# Designing an antibody against a bacterial DUF7793 protein

Our target is a bacterial protein containing a DUF7793 domain. The site we are looking at combines a positively charged stretch with a proline-containing loop and the helix that follows it.

The target sequence is: MIDHIENKFVKYWIEDDILYTVYKDGASIDLSGAIKIVKDRLFLQQGKDFLIYCDLRGVKSVNKSARNYFALEGSVLIKAVALLVNPPLTSAISGFFLKANNPAFKIQIFTEKEDAIEFLNNIKTID

We begin from this antibody Fv: VH: QVQLVQSGAEVKKPGASVKVSCKAFGYTYTDYLIHWVRQAPGQGLEWVGWILFDDDETNYAQKFQGRVTMTRDTSISTAYMELSRLRSDDTAVYYCARTELFEYYFAIWGQGTMVTVSS VL: DIQMTQSPSSVSASVGDRVTIACRASESVGSYLNWYQQRPGKAPQLLIYAASNLHSGVPSRFSGSGSGTDFTLTINSLQPEDFATYYCQQYYQIPLTFGGGTKLEIK

Backbone model:
Amino acid sequence: MIDHIENKFVKYWIEDDILYTVYKDGASIDLSGAIKIVKDRLFLQQGKDFLIYCDLRGVKSVNKSARNYFALEGSVLIKAVALLVNPPLTSAISGFFLKANNPAFKIQIFTEKEDAIEFLNNIKTID
Amino acid sequence: QVQLVQSGAEVKKPGASVKVSCKAFGYTYTDYLIHWVRQAPGQGLEWVGWILFDDDETNYAQKFQGRVTMTRDTSISTAYMELSRLRSDDTAVYYCARTELFEYYFAIWGQGTMVTVSS
Amino acid sequence: DIQMTQSPSSVSASVGDRVTIACRASESVGSYLNWYQQRPGKAPQLLIYAASNLHSGVPSRFSGSGSGTDFTLTINSLQPEDFATYYCQQYYQIPLTFGGGTKLEIK
């Protein structure tokens, strides 16, 4: 049973019904990278939707075509996302993930890992 | 070698508008922020806002909301800041500075554009 | 908005002295603080990022310390070229804000 995947950009694993996503330091993501990132996530998910912990602190750049891909093609099988980012909290990072007309699932932004995990655990206990 | 080159000095009357340009050289990718920071004569530094160069997304300091417009023309690698309804206390050097999308320290600055507002 | 307060507003010192400049944030900014040097008539230049990391090409006589609300820039063995104004800047939240500056004058 596969419960983890690592590629050039990101490390994925599943723990306690949360899909953990940690971007590698210096990750520079173009369209082909975004496609690979989503493909590996969906492969690991095996058709099941997940609560997602997403640590973006290692990301250096995400070009426009990659951002569009994540917003449109890359948002399937997601229950909710906790994004862990470097400050500032109300930064361009929020805009890059949260297009105005993408209401499919809850996303919340954090600067502390513990707060991000607590958010996801609170959703899990209501389920 | 990444470089930011700004337009020349401007003299304006109160009530007018000014548009300052900032041209980027040395890179082909466009997912960076152009920030604008001003400095009145003999005073400190004041952040005006940023524009995401490969998109229309902007963020302005509250003080300038409603008077500032930041735009860009990707075909010539140029960002613009327009400040309207100028007052004498808008007299300052206006700098552009570049950051990466996720790193908010200013290692790369334009040379500055002096804007003088006088009657 | 997070207000940044620098002290002193100016300092006179001699070549070879150790100079310390303080920066205080109105609320915690973690380690998300930068230091800049500005010579007259020039754009600011980055000295230190993330409270304590020396930017490439900056002499080792410069150092930064602190976290939360209280930060310090230290110049050991002051040199004539260090005559400038120094600014701190937080990037914990938008709007990005700068301290009022500390002018360093060489006796």
């Amino acid at each position: 049973m596969i419960d983890h995947i690592e590629n050039k950009f990101v490390k994925y694993w599943i723990e306690d019904d949360i899909l953990y996503t940690v971007y590698k330091d210096g990750a520079s993501i173009d369209l082909s990278g975004a496609i690979k990132i989503v493909k590996d996530r969906l492969f690991l998910q095996q058709g099941k939707d997940f609560l997602i912990y997403c640590d973006l602190r290692g990301v250096k750049s995400v070009n426009k075509s990659a951002r569009n891909y994540f917003a449109l093609e890359g948002s399937v099988l997601i229950k909710a996302v906790a994004l862990l980012v470097n400050p500032p909290l109300t930064s361009a990072i929020s805009g890059f993930f949260l297009k105005a007309n993408n209401p499919a699932f809850k996303i919340q932004i954090f600067t502390e890992k513990e707060d991000a995990i607590e958010f996801l655990n609170n959703i899990k206990t209501i389920d | 070698q990444v470089q930011l080159v700004q337009s020349g000095a401007e003299v304006k009357k109160p009530g007018a508008s000014v548009k300052v340009s900032c041209k980027a050289f040395g890179y082909t990718y466009t997912d960076y922020l152009i920030h604008w920071v001003r400095q009145a004569p003999g005073q400190g530094l004041e952040w005006v806002g940023w524009i995401l160069f490969d998109d229309d997304e902007t963020n302005y300091a509250q003080k300038f909301q409603g008077r500032v417009t930041m735009t860009r023309d990707t075909s010539i690698s140029t960002a613009y800041m327009e400040l309207s309804r100028l007052r004498s206390d808008d007299t300052a050097v206006y700098y552009c500075a570049r950051t990466e999308l996720f790193e908010y320290y200013f290692a790369i600055w334009g040379q500055g554009t002096m804007v003088t507002v006088s009657s | 908005d997070i207000q940044m307060t620098q002290s002193p507003s100016s300092v006179s010192a001699s070549v070879g002295d150790r100079v310390t400049i303080a920066c205080r944030a109105s609320e915690s900014v973690g380690s998300y603080l930068n230091w800049y040097q500005q010579r007259p008539g020039k754009a600011p230049q980055l000295l230190i990022y993330a409270a304590s990391n020396l930017h490439s090409g900056v002499p080792s006589r410069f150092s930064g310390s602190g976290s939360g609300t209280d930060f310090t820039l230290t110049i050991n063995s002051l040199q004539p070229e260090d005559f400038a104004t120094y600014y701190c800047q937080q990037y914990y939240q938008i709007p990005l804000t700068f301290g009022g500056g500390t002018k360093l004058e060489i006796k």

All the structures and binding effects here come from computation, and none has been measured. Numbering is sequential along each chain. Antibody residues carry VH or VL, for heavy or light, and numbered residues without a chain label belong to the target.

At the start, VH Asp31 hydrogen-bonds to the backbone of Val62, while VH Asp54 and VH Asp55 form salt bridges with Arg67. VH Phe102 rests among Val59, Lys60, Val62 and Ile93. VH Tyr104 and three light-chain residues gather around Pro87 and Pro88. This design is our first running best.

## VH aspartate 31 to lysine and VH tyrosine 104 to phenylalanine

This candidate scores below the starting design, so we keep neither change. It has no reliably predicted placement, leaving only the old contacts to reason from. The aspartate sits against Val62 and Asn63, and the tyrosine against Pro88 and Ser91. Lysine may be unwelcome near the positive Lys64 and Arg67, but we cannot separate that from losing the tyrosine hydroxyl.

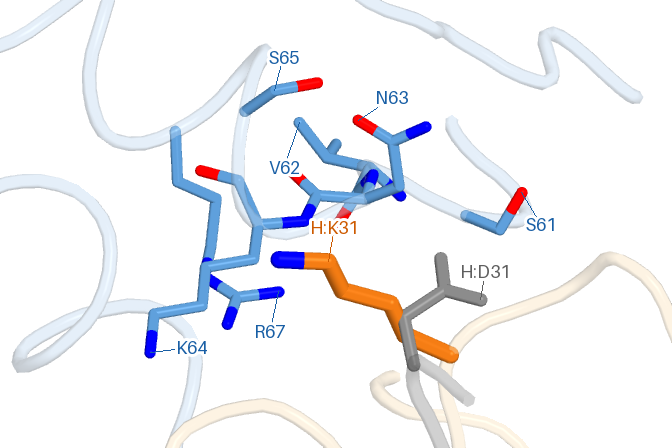
VH aspartate 31 to lysine, overlaid on the earlier pose near Val62, Asn63 and Arg67, with the old side chain gray, the new one orange and the target blue. In every panel, a dashed line is a polar contact in that particular model; the text counts only contacts that most of the models share.

## VH aspartate 54 to glutamine and VH phenylalanine 102 to leucine

Predicted affinity falls, and the starting design stays. Again the new contacts are uncertain. The aspartate bonds to the Lys64 backbone and pairs with Arg67, and neutral glutamine cannot make that salt bridge, which is a plausible cost. Leucine offers a smaller hydrophobic group to Val59 and Ile93, but this pair cannot tell us whether that matters.

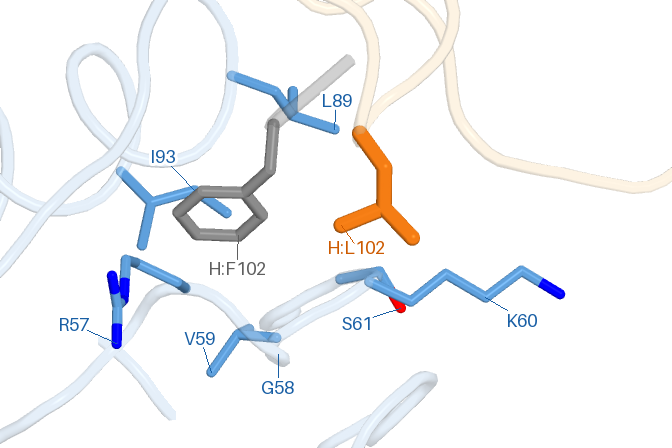
VH phenylalanine 102 to leucine, beside Val59, Lys60 and Ile93.

## VH glutamate 103 to valine and VH tyrosine 104 to tryptophan

This pair is computed to be favorable, and both changes enter the running best. The glutamate has no consistent partner, whereas valine lies against Lys60. Remember that lysine has a long hydrocarbon stem, which can suit a nonpolar neighbor. Tryptophan keeps the tyrosine's contact with Pro88 but drops the one with Ser91. The valine contact may explain the gain, although either change could contribute.

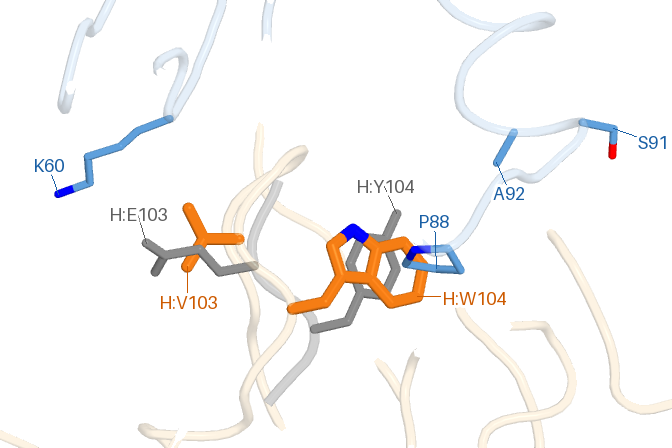
VH glutamate 103 to valine and VH tyrosine 104 to tryptophan, near Lys60, Pro88 and Ser91.

## VH tryptophan 104 to serine and VL isoleucine 94 to valine

Here the candidate scores below the running best and is set aside. Serine trades the ring's packing against Pro88 for a hydrogen bond to the Pro87 backbone. The shorter valine still reaches Pro88 but loses Thr90. Both changes remove nonpolar surface from the proline loop, and the new bond apparently does not compensate.

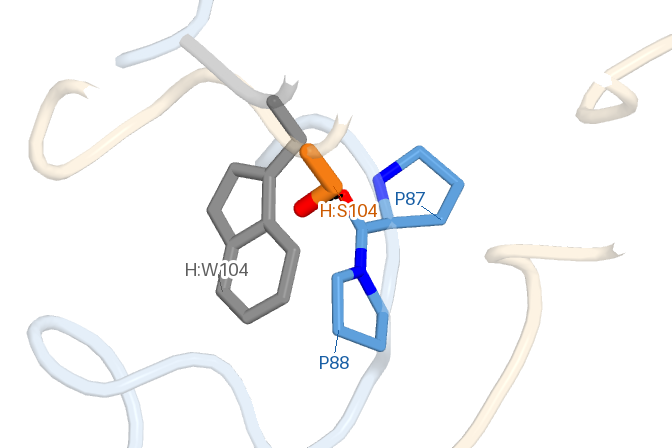
VH tryptophan 104 to serine, beside Pro87 and Pro88.

## VH aspartate 31 to glycine and VH glutamate 100 to arginine

Predicted affinity falls sharply, and we keep neither change. No dependable arrangement of the complex emerges. In the running best, the aspartate hydrogen-bonds to Ser61 and the Val62 backbone, and the glutamate lies against Lys60. Removing two negative charges and adding a positive one probably suits this basic surface poorly, and glycine may also loosen its loop.

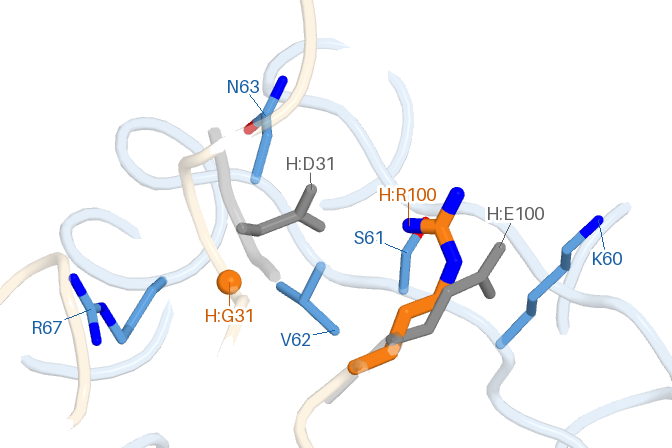
VH aspartate 31 to glycine and VH glutamate 100 to arginine, near Lys60, Ser61 and Val62.

## VL tyrosine 32 to tryptophan and VL tyrosine 91 to phenylalanine

These changes are computed to be unfavorable, so both tyrosines stay. Tryptophan retains the contact with Pro87 and extends to Asn86. Phenylalanine settles against Pro87, where the tyrosine only grazes the two prolines. We see more packing, then, and the contacts do not explain the decline.

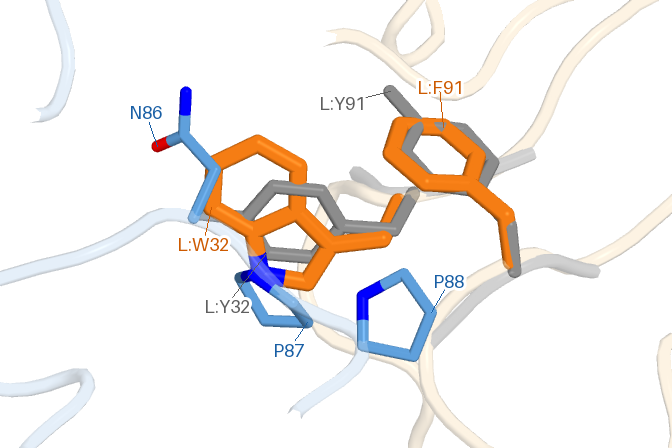
VL tyrosine 32 to tryptophan and VL tyrosine 91 to phenylalanine, around Asn86, Pro87 and Pro88.

## VH glutamate 100 to tryptophan and VH tryptophan 104 to tyrosine

The running best scores above this candidate and holds its place. The new tryptophan covers Ser61 as well as Lys60, and tyrosine maintains the Pro88 contact. Elsewhere, VH Trp50 gains Thr90 and VH Glu57 reaches Ser91 and Ala92, but VH Asp55 loses its salt bridge to Arg67. Losing that bridge and the acid beside Lys60 may outweigh the additions.

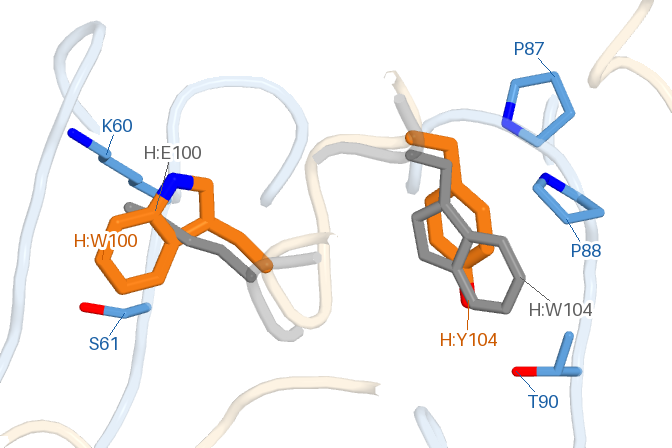
VH glutamate 100 to tryptophan and VH tryptophan 104 to tyrosine, near Lys60, Ser61 and Pro88.

## VH valine 103 to glycine and VH tryptophan 104 to serine

With these smaller residues, predicted affinity falls, and the running best is unchanged. Glycine gives up the valine's contact with Lys60, and serine only brushes Pro88. VH Glu100 also comes away from Lys60. The likely trouble is thinner packing on both parts of the site at once.

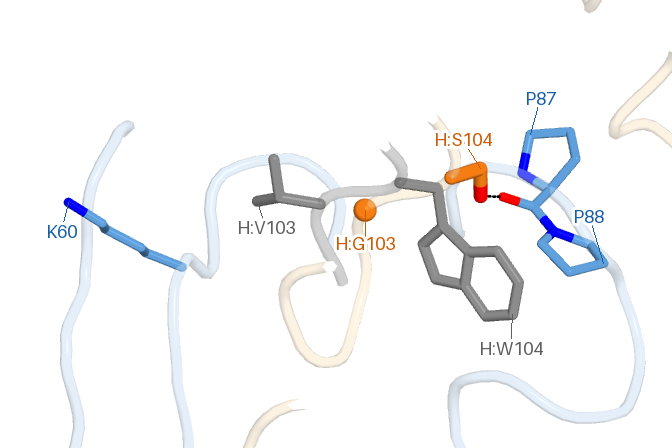
VH valine 103 to glycine and VH tryptophan 104 to serine, near Lys60, Pro87 and Pro88.

## VH glutamate 100 to glutamine and VH leucine 101 to phenylalanine

This candidate scores about level with the running best and is not adopted. Glutamine preserves the Lys60 contact, while phenylalanine reaches Ala92 and Ile93, replacing a leucine that hardly meets Lys60. VH Glu57 and VL Tyr32 gain hydrogen bonds to Ser91 and Asn86, respectively. Either the glutamate's charge is dispensable or the new contacts offset its loss; we cannot tell which.

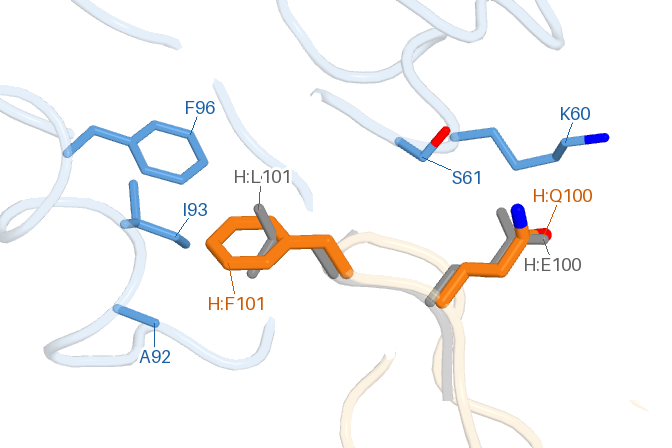
VH glutamate 100 to glutamine and VH leucine 101 to phenylalanine, near Lys60, Ala92 and Ile93.

## VL tyrosine 32 to valine and VL tyrosine 91 to isoleucine

The combination is computed to be strongly unfavorable, and we discard it. The antibody can no longer be placed with confidence. Beforehand, VL Tyr32 lies against Pro87 and VL Tyr91 skims both prolines. Aromatic faces pair well with proline rings, so shorter, branched side chains may fail to cradle this loop.

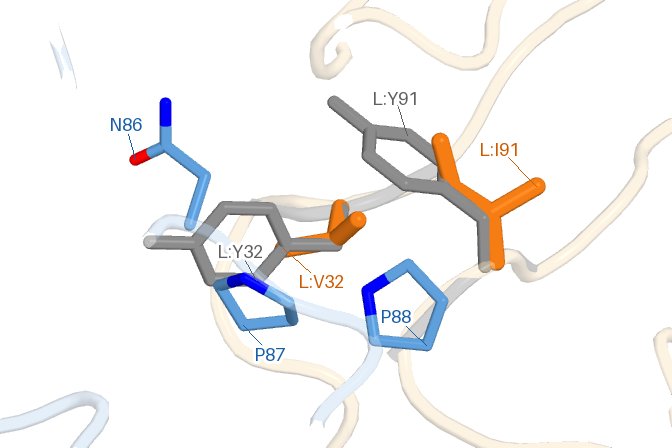
VL tyrosine 32 to valine and VL tyrosine 91 to isoleucine, overlaid on the earlier pose beside Asn86, Pro87 and Pro88.

## VH tryptophan 104 to serine and VL glutamine 93 to asparagine

This pair scores below the running best and goes no further. Serine scarcely reaches the prolines, and VH Glu100 again loses Lys60. The asparagine, like the glutamine, makes only glancing contact. Three candidates with VH Ser104 now fall short, each with a different companion change, which suggests that a ring matters here.

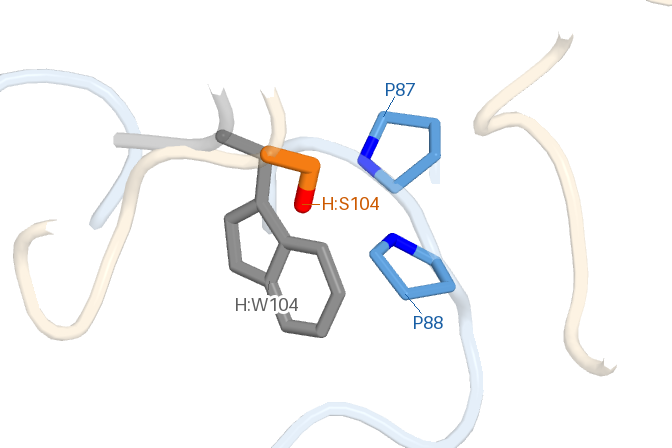
VH tryptophan 104 to serine, next to Pro87 and Pro88.

## VH leucine 101 to glutamine and VL tyrosine 91 to histidine

Predicted affinity rises, and we carry both changes forward. Two positions that scarcely touch the target now make hydrogen bonds. The glutamine bonds backbone to backbone with Lys60, rests against Ser61 and bonds to the Val62 backbone, which VH Asp31 releases. Histidine bonds to the Pro87 backbone, and VL Tyr32 gains contact with Asn86. Satisfying exposed backbone groups is a plausible reason for the gain, though we cannot divide the credit.

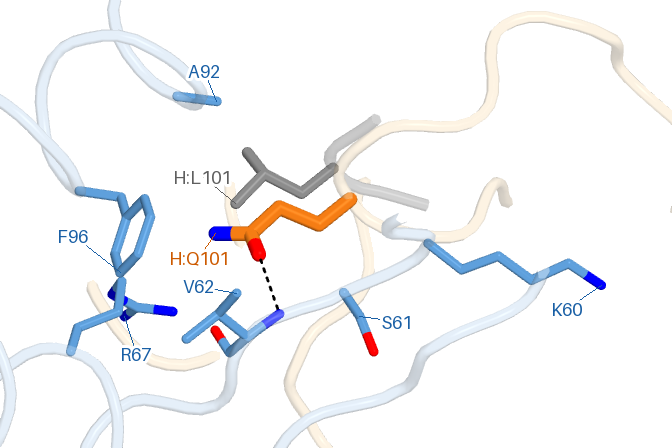
VH leucine 101 to glutamine, alongside Lys60, Ser61 and Val62.

## VH aspartate 31 to serine and VL histidine 91 to tyrosine

Predicted affinity is essentially unchanged, so the running best stands. Serine keeps the Asn63 contact without the aspartate's bond to Ser61. Restoring tyrosine removes the bond to Pro87, and VL Tyr32 leaves Asn86. This hints that VH Gln101 supplies much of the previous gain, unless serine is masking a cost of losing histidine.

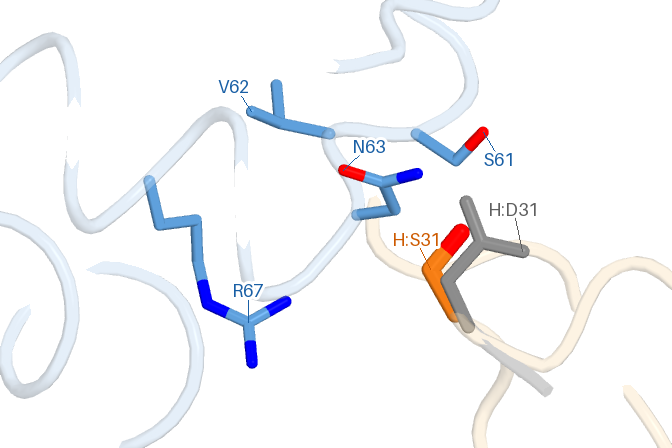
VH aspartate 31 to serine, near Ser61, Asn63 and Arg67.

## VH aspartate 55 to phenylalanine and VH glutamate 57 to valine

This candidate scores far below the running best, and both acids stay. Phenylalanine lies against Lys64 and Arg67 but cannot replace the aspartate's salt bridges to them. Valine meets Phe96 in place of the glutamate's hydrogen bond to Ser91.

The whole antibody also shifts. VH Trp104 gains Leu89, but VH Gln101 loses its Lys60 bond and Ser61 contact, and VL His91 loses its Pro87 bond. The acids may therefore help position the other loops.

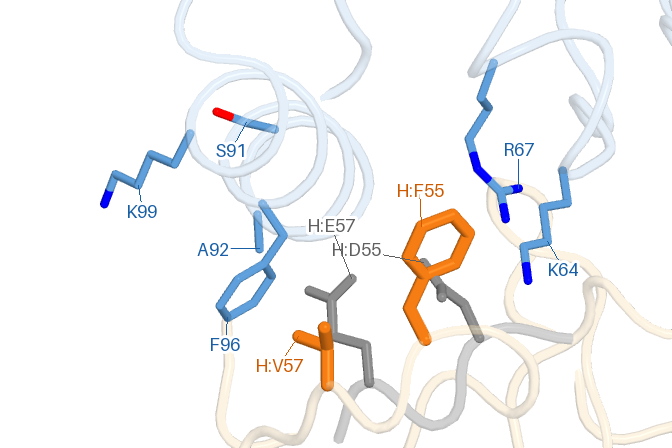
VH aspartate 55 to phenylalanine and VH glutamate 57 to valine, near Lys64, Arg67, Ser91 and Phe96.

## VH aspartate 31 to serine and VH phenylalanine 102 to leucine

Together these are computed to be favorable, and both join the running best. Serine stays against Asn63 and hydrogen-bonds to Arg67, where the aspartate bonds to Ser61. Leucine keeps Val59, Lys60 and Ile93, including the backbone bond to Lys60, but gives up Ser61 and Val62. VH Asp55 loses its bridge to Lys64.

The Arg67 bond may help, yet the contacts do not fully explain the gain. Leucine's acceptability here also points to the loss of VH Asp54 as the likelier problem in their earlier pairing, although the surrounding sequence now differs.

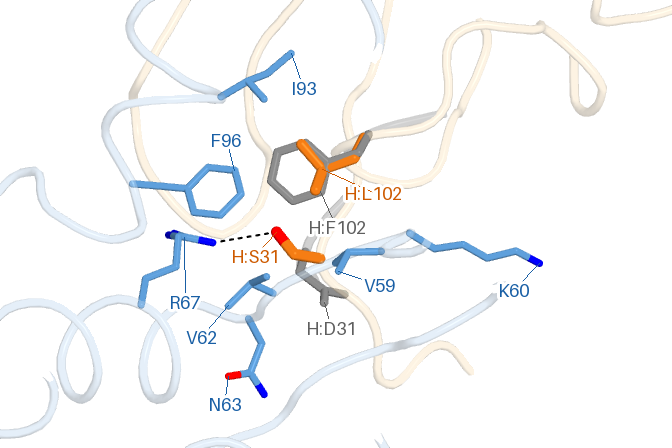
VH aspartate 31 to serine and VH phenylalanine 102 to leucine, near Val59, Asn63, Arg67 and Ile93.

## VH leucine 102 to phenylalanine and VH tryptophan 104 to tyrosine

The result is computed to be roughly neutral, and we retain the running best. Phenylalanine keeps the leucine's contacts and recovers Ser61 and Val62, while tyrosine takes over against Pro88. Both positions seem to allow some choice of large side chain, though opposing effects could be cancelling.

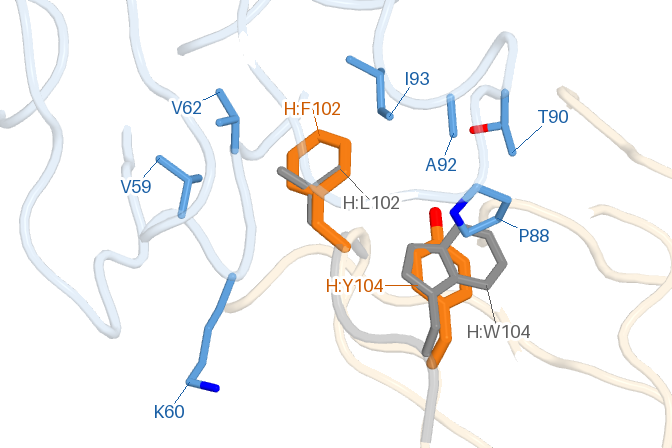
VH leucine 102 to phenylalanine and VH tryptophan 104 to tyrosine, near Val59, Val62, Pro88 and Ile93.

## The overall best design and what this target wants

The overall best is the candidate that adds VH Ser31 and VH Leu102 to the earlier VH Gln101, VH Val103, VH Trp104 and VL His91. It scores far above the starting design, and its interface is predicted with confidence.

Its sequence is: VH: QVQLVQSGAEVKKPGASVKVSCKAFGYTYTSYLIHWVRQAPGQGLEWVGWILFDDDETNYAQKFQGRVTMTRDTSISTAYMELSRLRSDDTAVYYCARTEQLVWYFAIWGQGTMVTVSS VL: DIQMTQSPSSVSASVGDRVTIACRASESVGSYLNWYQQRPGKAPQLLIYAASNLHSGVPSRFSGSGSGTDFTLTINSLQPEDFATYYCQQHYQIPLTFGGGTKLEIK

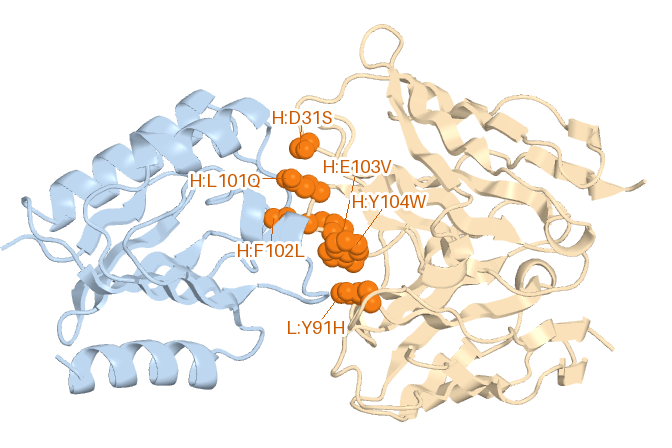
The whole final complex, with the target pale blue, the antibody pale orange and side chains that differ from the start as orange spheres.

So what do the predictions favor? Facing Lys64 and Arg67, they favor acids at VH 54 and VH 55, with a small hydrogen-bonding residue, serine or aspartate, at VH 31. Along Val59 to Val62, they favor glutamine at VH 101 to engage the backbone, leucine or phenylalanine at VH 102 to reach across to Ile93, and VH Glu100 and VH Val103 against Lys60.

Around Pro87 and Pro88, they favor rings: tryptophan or tyrosine at VH 104, tyrosine at VL 32, and histidine or tyrosine at VL 91. VL Tyr92 and VL Ile94 complete that surface, while VH Trp50 covers Ala92.

Because the changes come in pairs, the warnings are inferences too. The predictions argue against adding positive charge opposite the basic stretch, replacing the acids at VH 55 and VH 57 with hydrophobic residues, and stripping rings from around the prolines. Extra contacts alone do not reliably raise predicted affinity.